# Nanobody variants against a helical face of an integrase DNA-binding domain protein

The surface this nanobody covers is mostly helical, with exposed leucine, valine and alanine side chains among glutamines and charged residues. It belongs to an integrase DNA-binding domain-containing protein from Pseudomonadota.

Target sequence: MSQKQPTKPLSTKAIEAMEPNSKDRSDTGENTGLRVFCGATGIKTFFYRYSSPVTHKLVQLKIGNFPQTSLSEERVKLQALKQLRQLGRCLATEMKEEKQYKKQEQLQL

Starting nanobody: QVQLQESGGGLVQPGSSLRLSCAASGFTFSRAYMHWVRQAPGKGPEWVSIISYNGRRANYATSVKGRFSISRDNPSKTLYLQMNSLRPEDSAVYYCARTPQSRGLLPLLRLLSNYRGQGTQVTVSS

Co-folded model of the target and the binder:
């Protein structure tokens, strides 16, 4: 069962070759979470798939269309999204600190 | 509307330091997460670093962690990247980019368009 995990990273050639309604493809390694979907229209769409920390359900966020955006561009978006979510795990603390900072700025007029 | 102007690049030797700047206008700088992205000749772009809107949180790509330091000055609407111990593989055009503060992750889709300006060239000669 677990032996069937994808071992090949995405490539531009593989995305170009995707047929309409073919199986979704996933990236690997540091780019885990990046997926490419090719539906009935043949349009190839990049998604970021992750588990919501709130609902604990899988979420798929559309982040671009091939070839309007390249695989490398989508990998940059993926890394940015992953890092935002990591920083977002501290979001409640950061929002509390921002409220404190706004009060301090107003007092120092 | 949104304008990001990078500067501070140059030709340096390995082991050198450079400080990049990014002047921002056309949006509320103090409410935006900011990023650095770089692109070497003949290669795809690479995400480098992120800083939170208030400057208190930052993270880095593994390839630059410990050598690069991201910072911001919200009053002057300026983002910085301090690059130390530069290596030939750091040679690239460096771009800054923003993540707008709007609902969800949808506005992040504009990340790549914001770094496609002129950028600033960093060349580390071997």
């Amino acid at each position: 069962m677990s032996q069937k995990q994808p071992t090949k990273p995405l490539s531009t050639k593989a995305i170009e070759a995707m047929e309409p309604n073919s199986k979704d493809r996933s990236d690997t390694g540091e780019n885990t979470g990046l997926r490419v979907f090719c539906g009935a229209t043949g349009i190839k769409t990049f998604f970021y798939r992750y588990s919501s920390p709130v609902t604990h359900k899988l979420v798929q966020l559309k982040i671009g269309n091939f070839p309007q955006t390249s695989l490398s561009e989508e990998r940059v978006k993926l890394q940015a999204l992953k890092q935002l979510r990591q920083l977002g795990r501290c979001l409640a603390t950061e929002m509390k600190e921002e409220k404190q900072y706004k009060k301090q700025e107003q007092l120092q007029l | 509307q949104v304008q990001l102007q990078e500067s501070g690049g140059g030709l340096v030797q390995p082991g050198s330091s450079l400080r990049l700047s990014c002047a921002a206008s056309g949006f509320t700088f103090s409410r935006a997460y900011m990023h650095w992205v770089r692109q070497a000749p003949g290669k795809g772009p690479e995400w480098v670093s992120i800083i939170s809107y208030n400057g208190r949180r930052a993270n880095y790509a593994t390839s630059v962690k410990g050598r690069f330091s991201i910072s911001r000055d919200n009053p002057s609407k300026t983002l910085y990247l301090q690059m130390n111990s530069l290596r030939p593989e750091d040679s690239a055009v460096y771009y800054c980019a923003r993540t707008p503060q709007s609902r969800g992750l949808l506005p992040l889709l504009r990340l790549l368009s914001n770094y496609r300006g002129q950028g600033t060239q960093v060349t580390v000669s071997s």

Numbering is sequential along each chain and follows no antibody scheme. At the start, the binder's framework residues Val37, Pro45 and Trp47 cover the target helix from Ser72 to Gln83, CDR1 and CDR2 reach target Leu84 and Leu87, and CDR3 leucines meet target Ile63, Lys77 and Leu81.

All structures and binding changes here are computational predictions, not experimental observations. Each variant is built on and compared with the template, the best design so far.

## 1. Tyrosine 33 to asparagine

Our model suggests that mutating tyrosine 33 to asparagine greatly hinders recognition of the target. In the template, this CDR1 ring rests on target Leu84 and Leu87. The variant has no reliable pose, but a short amide is plausibly poor cover for these leucines.

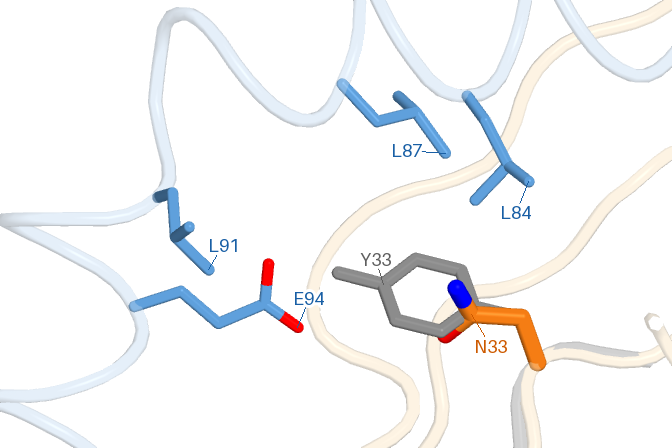
Tyrosine 33 to asparagine is laid onto the template's pose, with the old side chain gray, the new one orange, and target Leu84, Leu87, Leu91 and Glu94 blue. These views use one predicted model apiece and draw its polar contacts as dashes; the discussion ignores those that don't recur across predictions.

## 2. Tyrosine 33 to arginine

With tyrosine 33 mutated to arginine, the modelled complex appears far less stable than the template. The binder cannot be placed with confidence. Arginine is long enough to reach target Leu84 and Leu87, so its shape or positive charge may be the difficulty.

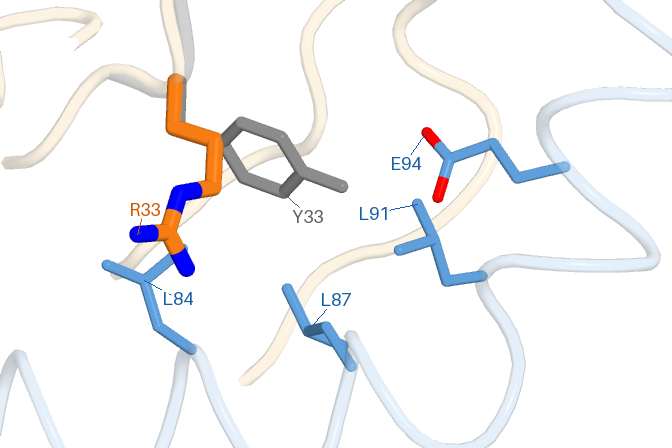
Tyrosine 33 to arginine is laid onto the template's pose beside target Leu84, Leu87, Leu91 and Glu94.

## 3. Mutations at positions 33, 54, 106 and 111

After tyrosine 33 to aspartate, asparagine 54 to aspartate, leucine 106 to isoleucine and leucine 111 to valine, predicted binding moves upward. Binder Asp33 keeps the contact with target Leu84, gives up Leu87 and forms a salt bridge with target Arg89. The other three positions, which only grazed the target, now make no steady contact.

The pose shifts: binder Ser52 meets target Leu87, binder Arg57 leaves target Cys90, and binder Leu105 leaves target Tyr50 and Leu81. The salt bridge is an attractive explanation, but this variant isolates no single mutation. All four enter the template.

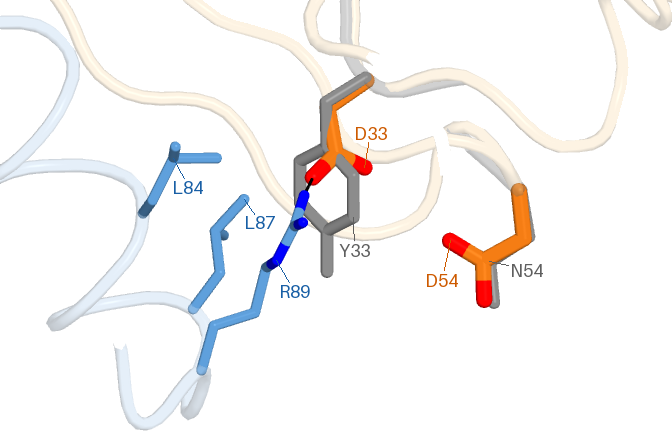
Tyrosine 33 to aspartate and asparagine 54 to aspartate appear with target Leu84, Leu87 and Arg89, the old binder laid onto the new pose.

## 4. Arginine 57 to glycine

The model suggests that arginine 57 to glycine hinders recognition. The CDR2 arginine lies against target Leu87 and hydrogen bonds to its backbone, whereas glycine hardly reaches it. In the shifted pose, binder Ile50 gains target Leu84, but binder Asp33, Trp47 and Ser52 lose packing. A long side chain may steady this edge of the interface.

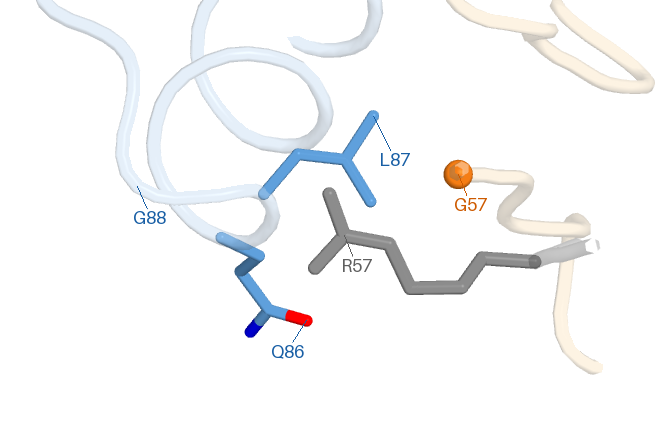
Arginine 57 to glycine is shown with target Gln86, Leu87 and Gly88.

## 5. Threonine 99 to glutamate

Carrying threonine 99 to glutamate, the computed complex appears much less stable than the template. The CDR3 threonine sits against target Leu84, and no dependable pose emerges without it. Although target Arg89 is nearby, a longer, charged side chain probably fits badly beside the leucine.

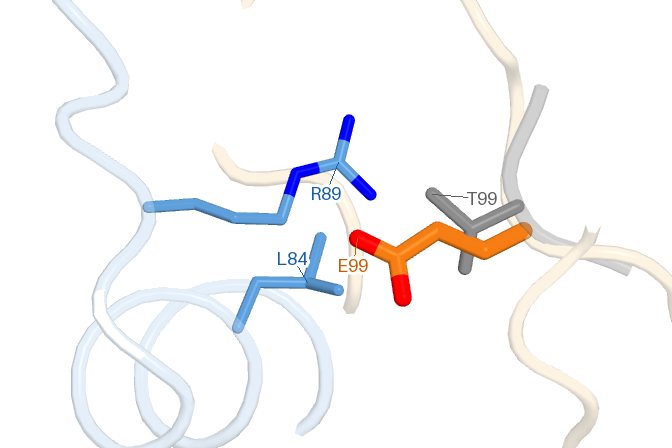
Threonine 99 to glutamate is laid onto the template's pose near target Leu84 and Arg89.

## 6. Mutations at positions 50, 99, 108 and 109

Per the model, binding after isoleucine 50 to valine, threonine 99 to aspartate, leucine 108 to isoleucine and leucine 109 to isoleucine falls steeply. In the template, binder Ile50 touches target Gln83 and Leu87, while the three CDR3 residues cover target Ile63, Leu81 and Leu84. The variant yields no trustworthy pose. Added charge and altered side-chain shape could each disrupt packing, and their effects cannot be separated.

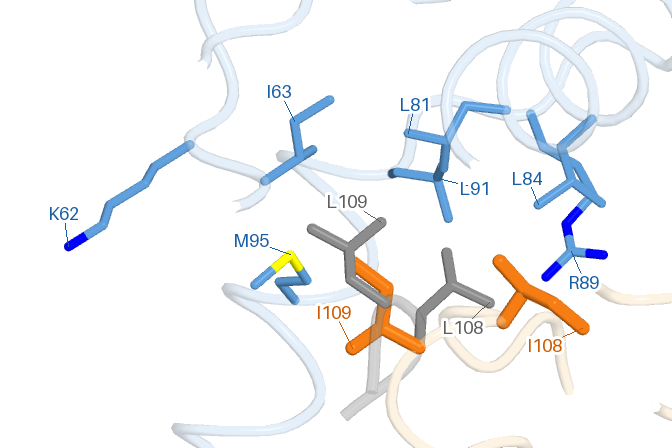
Leucine 108 to isoleucine and leucine 109 to isoleucine are shown with target residues including Ile63, Leu81, Leu84 and Met95.

## 7. Threonine 99 to valine

Our model suggests that threonine 99 to valine weakens recognition. Valine swaps a hydroxyl for a methyl and still touches target Leu84. Binder Leu108 loses that same leucine, while CDR3 gains backbone hydrogen bonds to target Glu98 and Lys77. These mixed changes do not clearly explain the decline, and threonine stays.

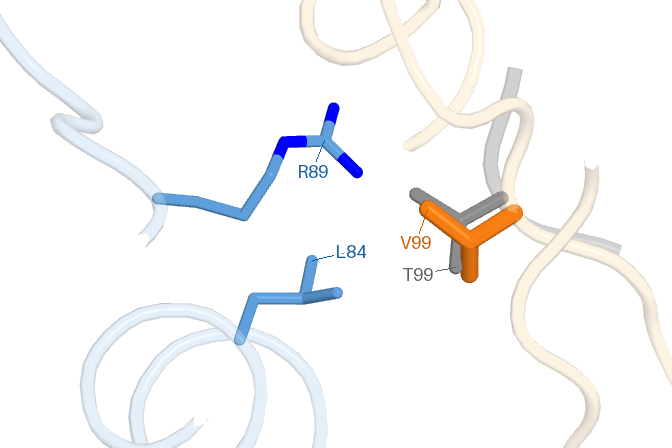
Threonine 99 to valine is shown beside target Leu84 and Arg89.

## 8. Aspartate 33 to methionine

With aspartate 33 mutated to methionine, the predicted complex appears far less stable than the template. Methionine covers target Leu84 and Leu87, but the salt bridge to target Arg89 disappears, and binder Ser52 loses its contact with target Leu87. Hydrophobic contact apparently cannot replace the charge pair.

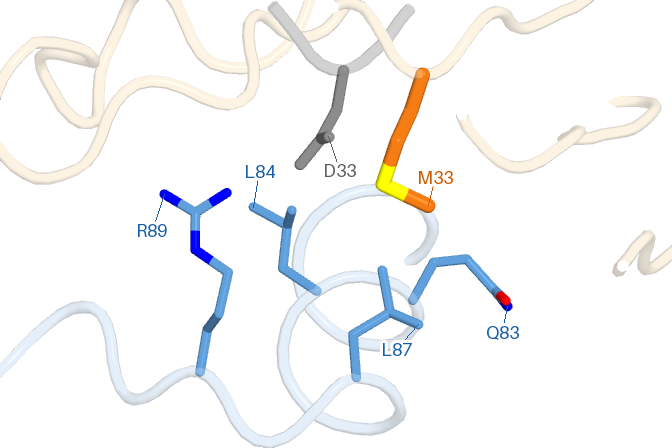
Aspartate 33 to methionine is shown with target Gln83, Leu84, Leu87 and Arg89.

## 9. Isoleucine 50 to asparagine

After isoleucine 50 to asparagine, computed binding drops sharply. The CDR2 isoleucine nestles against target Gln83 and Leu87, and the variant's placement is uncertain. Asparagine is similar in size but polar, so burying it here may cost hydration that no new bond repays.

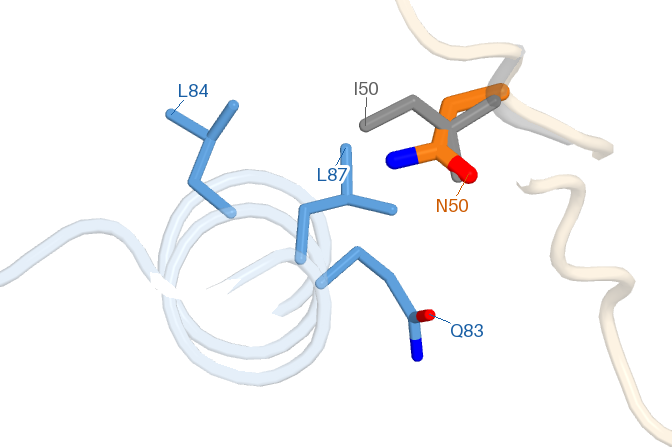
Isoleucine 50 to asparagine is laid onto the template's pose by target Gln83, Leu84 and Leu87.

## 10. Histidine 35 to isoleucine

The model indicates that histidine 35 to isoleucine severely hinders recognition. The CDR1 histidine lies against target Ala80, and the variant has no reliable pose. A flat ring may fit over the small alanine in a way that a branched side chain cannot.

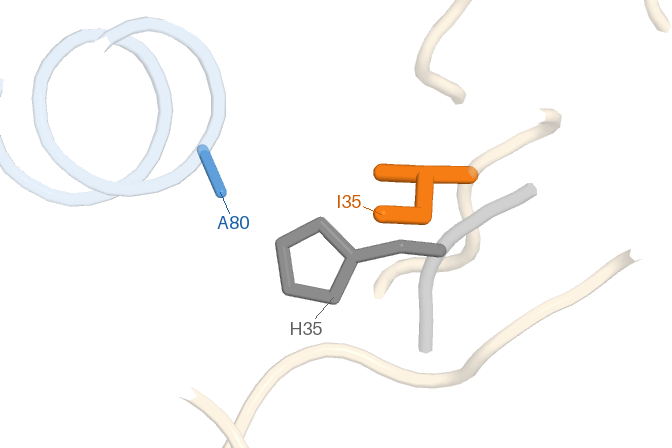
Histidine 35 to isoleucine is shown with target Ala80.

## 11. Aspartate 33 to glycine

Carrying aspartate 33 to glycine, the modelled complex appears much less stable than the template. No convincing pose results. Glycine has no side chain to touch target Leu84 or pair with target Arg89, and it may also loosen CDR1. Together with the other substitutions here, this points to a preference for negative charge.

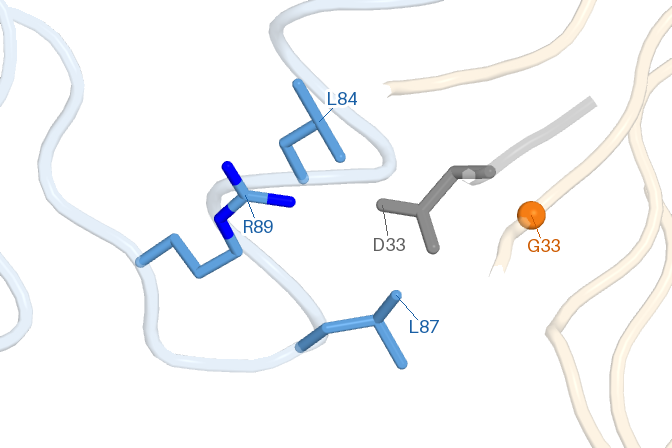
Aspartate 33 to glycine is shown near target Leu84, Leu87 and Arg89.

## 12. Arginine 57 to lysine

Per the model, binding after arginine 57 to lysine moves upward. Lysine keeps the packing against target Leu87 without the hydrogen bond to its backbone, suggesting that the long aliphatic stem matters more than that bond.

CDR3 also adjusts, which may contribute. Binder Thr99 gains a backbone hydrogen bond to target Arg89, and binder Arg103 and Ile106 meet target Glu98 and Met95 respectively, although binder Leu108 leaves target Leu84. Lys57 joins the template.

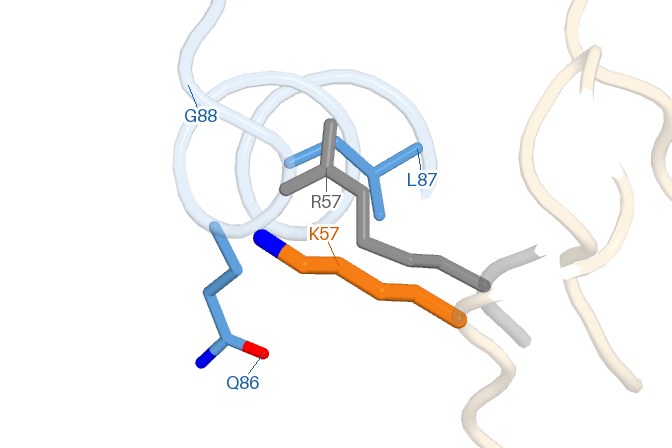
Arginine 57 to lysine is shown with target Gln86, Leu87 and Gly88.

## 13. Mutations at positions 59, 106, 110 and 112

Our model suggests that asparagine 59 to leucine, isoleucine 106 to aspartate, arginine 110 to aspartate and leucine 112 to tryptophan together greatly hinder recognition. In the template, binder Asn59 hydrogen bonds to target Gln83 and Gln86, binder Ile106 touches target Met95 and Glu98, and binder Leu112 rests on target Val76 and Lys77.

The variant cannot be reliably placed. Replacing binder Arg110 could relieve repulsion from target Lys102, but lost hydrogen bonds, an acid near target Glu98 or tryptophan's bulk might each outweigh that.

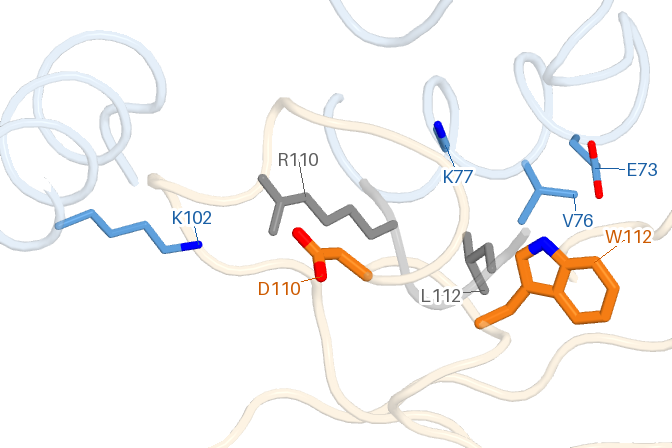
Leucine 112 to tryptophan and arginine 110 to aspartate are laid onto the template's pose with target Glu73, Val76, Lys77 and Lys102.

## 14. Isoleucine 106 to leucine

With isoleucine 106 returned to leucine, the computed complex appears less stable than the template. Isoleucine contacts target Met95 and Glu98, with a backbone hydrogen bond to the latter, while leucine only brushes Met95. Binder Thr99 also loses its backbone bond to target Arg89, and binder Leu105 leaves target Glu94. This isolates one mutation from variant 3 and suggests that, in this template, isoleucine's branching helps position CDR3.

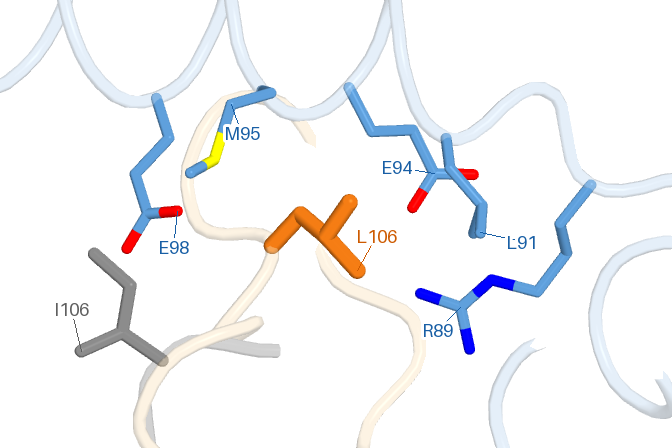
Isoleucine 106 to leucine appears with target Arg89, Leu91, Glu94, Met95 and Glu98, the old binder laid onto the new pose.

## 15. Isoleucine 50 to alanine

After isoleucine 50 to alanine, predicted binding falls a long way. Alanine still touches target Gln83 but no longer reaches Leu87. The pose shifts, adding contacts with target Glu30 and Leu61, while binder Asp33 and Thr99 come off target Leu84 and binder Trp47 comes off target Ala80. Taken with the asparagine variant, this suggests a need for both bulk and hydrophobicity.

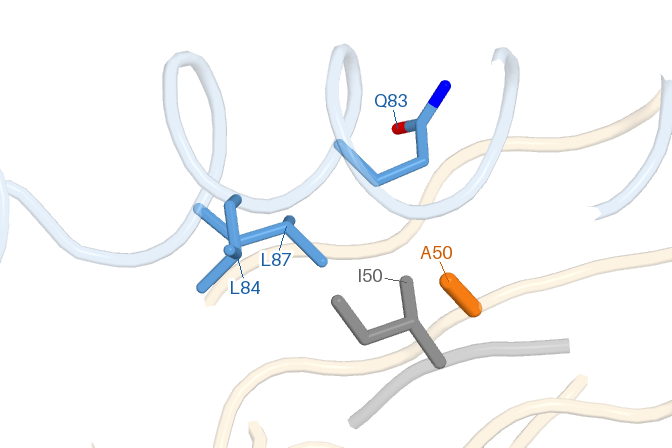
Isoleucine 50 to alanine is shown with target Gln83, Leu84 and Leu87.

## 16. Leucine 105 to arginine

The model suggests that leucine 105 to arginine enhances recognition. The CDR3 leucine contacts target Leu91, Glu94 and Met95 and makes a backbone hydrogen bond to target Glu98. Arginine instead lies against target Tyr101, an aromatic partner that can suit a cationic side chain.

Binder Gln101 gains target Arg89 and binder Leu108 gains target Leu84 and Met95, while binder Arg103 and Ile106 lose packing. The benefit may therefore come from the whole loop resettling. Arg105 is carried forward.

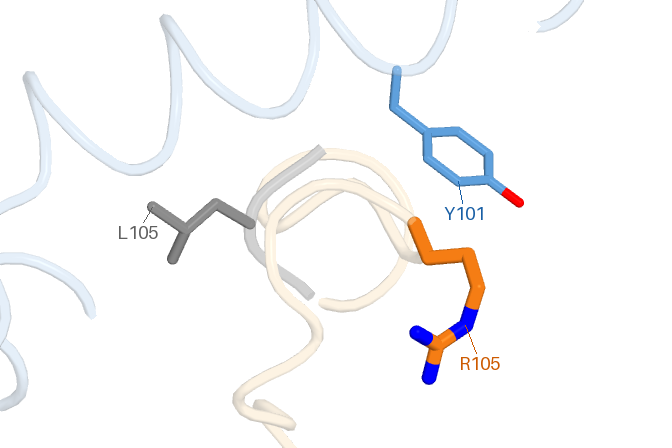
Leucine 105 to arginine appears with target Tyr101, the old binder laid onto the new pose.

## 17. Arginine 105 to asparagine

Carrying arginine 105 to asparagine, the modelled complex appears far less stable than the template. Asparagine still touches target Tyr101, but binder Gln101 loses target Arg89 and binder Leu108 loses target Met95. Simply reaching the tyrosine seems insufficient, and arginine's length or charge may support the surrounding loop.

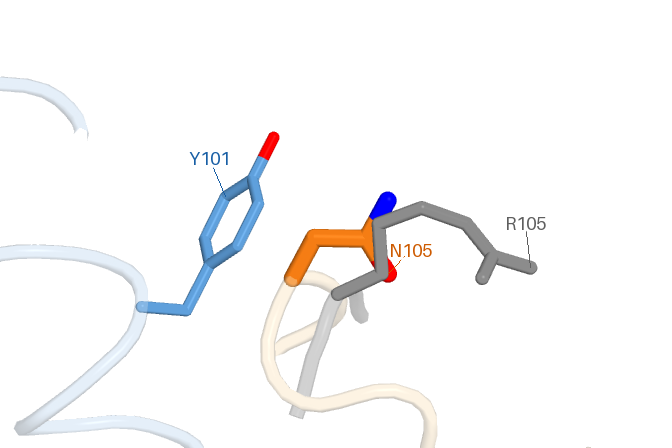
Arginine 105 to asparagine is shown beside target Tyr101.

## The resulting design and what the target favors

Variant 16 is the best overall and is predicted to bind far better than the start. It differs from the starting nanobody by carrying Asp33, Asp54, Lys57, Arg105, Ile106 and Val111.

Final nanobody: QVQLQESGGGLVQPGSSLRLSCAASGFTFSRADMHWVRQAPGKGPEWVSIISYDGRKANYATSVKGRFSISRDNPSKTLYLQMNSLRPEDSAVYYCARTPQSRGRIPLLRVLSNYRGQGTQVTVSS

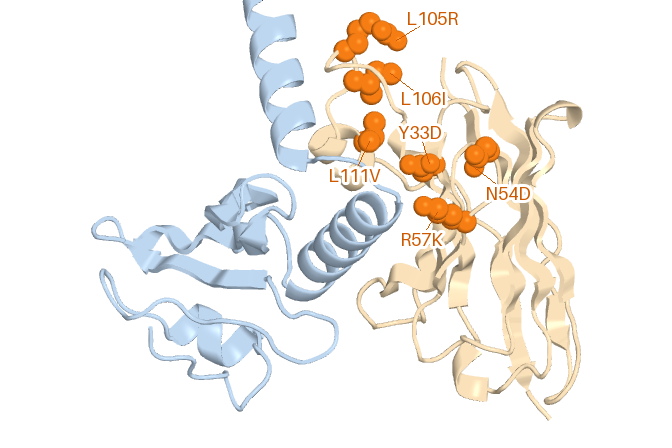
The whole final complex shows the target in pale blue, the binder in pale orange, and side chains that differ from the start as orange spheres.

The predictions favor close packing along the target helix from Val76 to Leu87, with matched polar partners around it. On the binder, they favor aspartate at 33 facing target Arg89, histidine at 35 over target Ala80, a bulky aliphatic residue at 50 and lysine at 57 against target Leu87, and threonine at 99 beside target Leu84. Further along CDR3, they prefer arginine at 105 by target Tyr101, and isoleucine over leucine at 106.

Binder Val37, Pro45, Trp47, Leu108, Leu109 and Leu112 supply further modelled packing, binder Asn59 hydrogen bonds to target Gln83 and Gln86, and binder Arg116 pairs with target Glu73. None of these is tested alone, nor are binder Asp54 and Val111.

The predictions argue against neutral or positive replacements for Asp33, a small or polar residue at 50, an acid at 99, and short side chains at 57 or 105. Even conservative swaps at 99 and 106 lower predicted binding, so shape deserves as much attention as chemical class.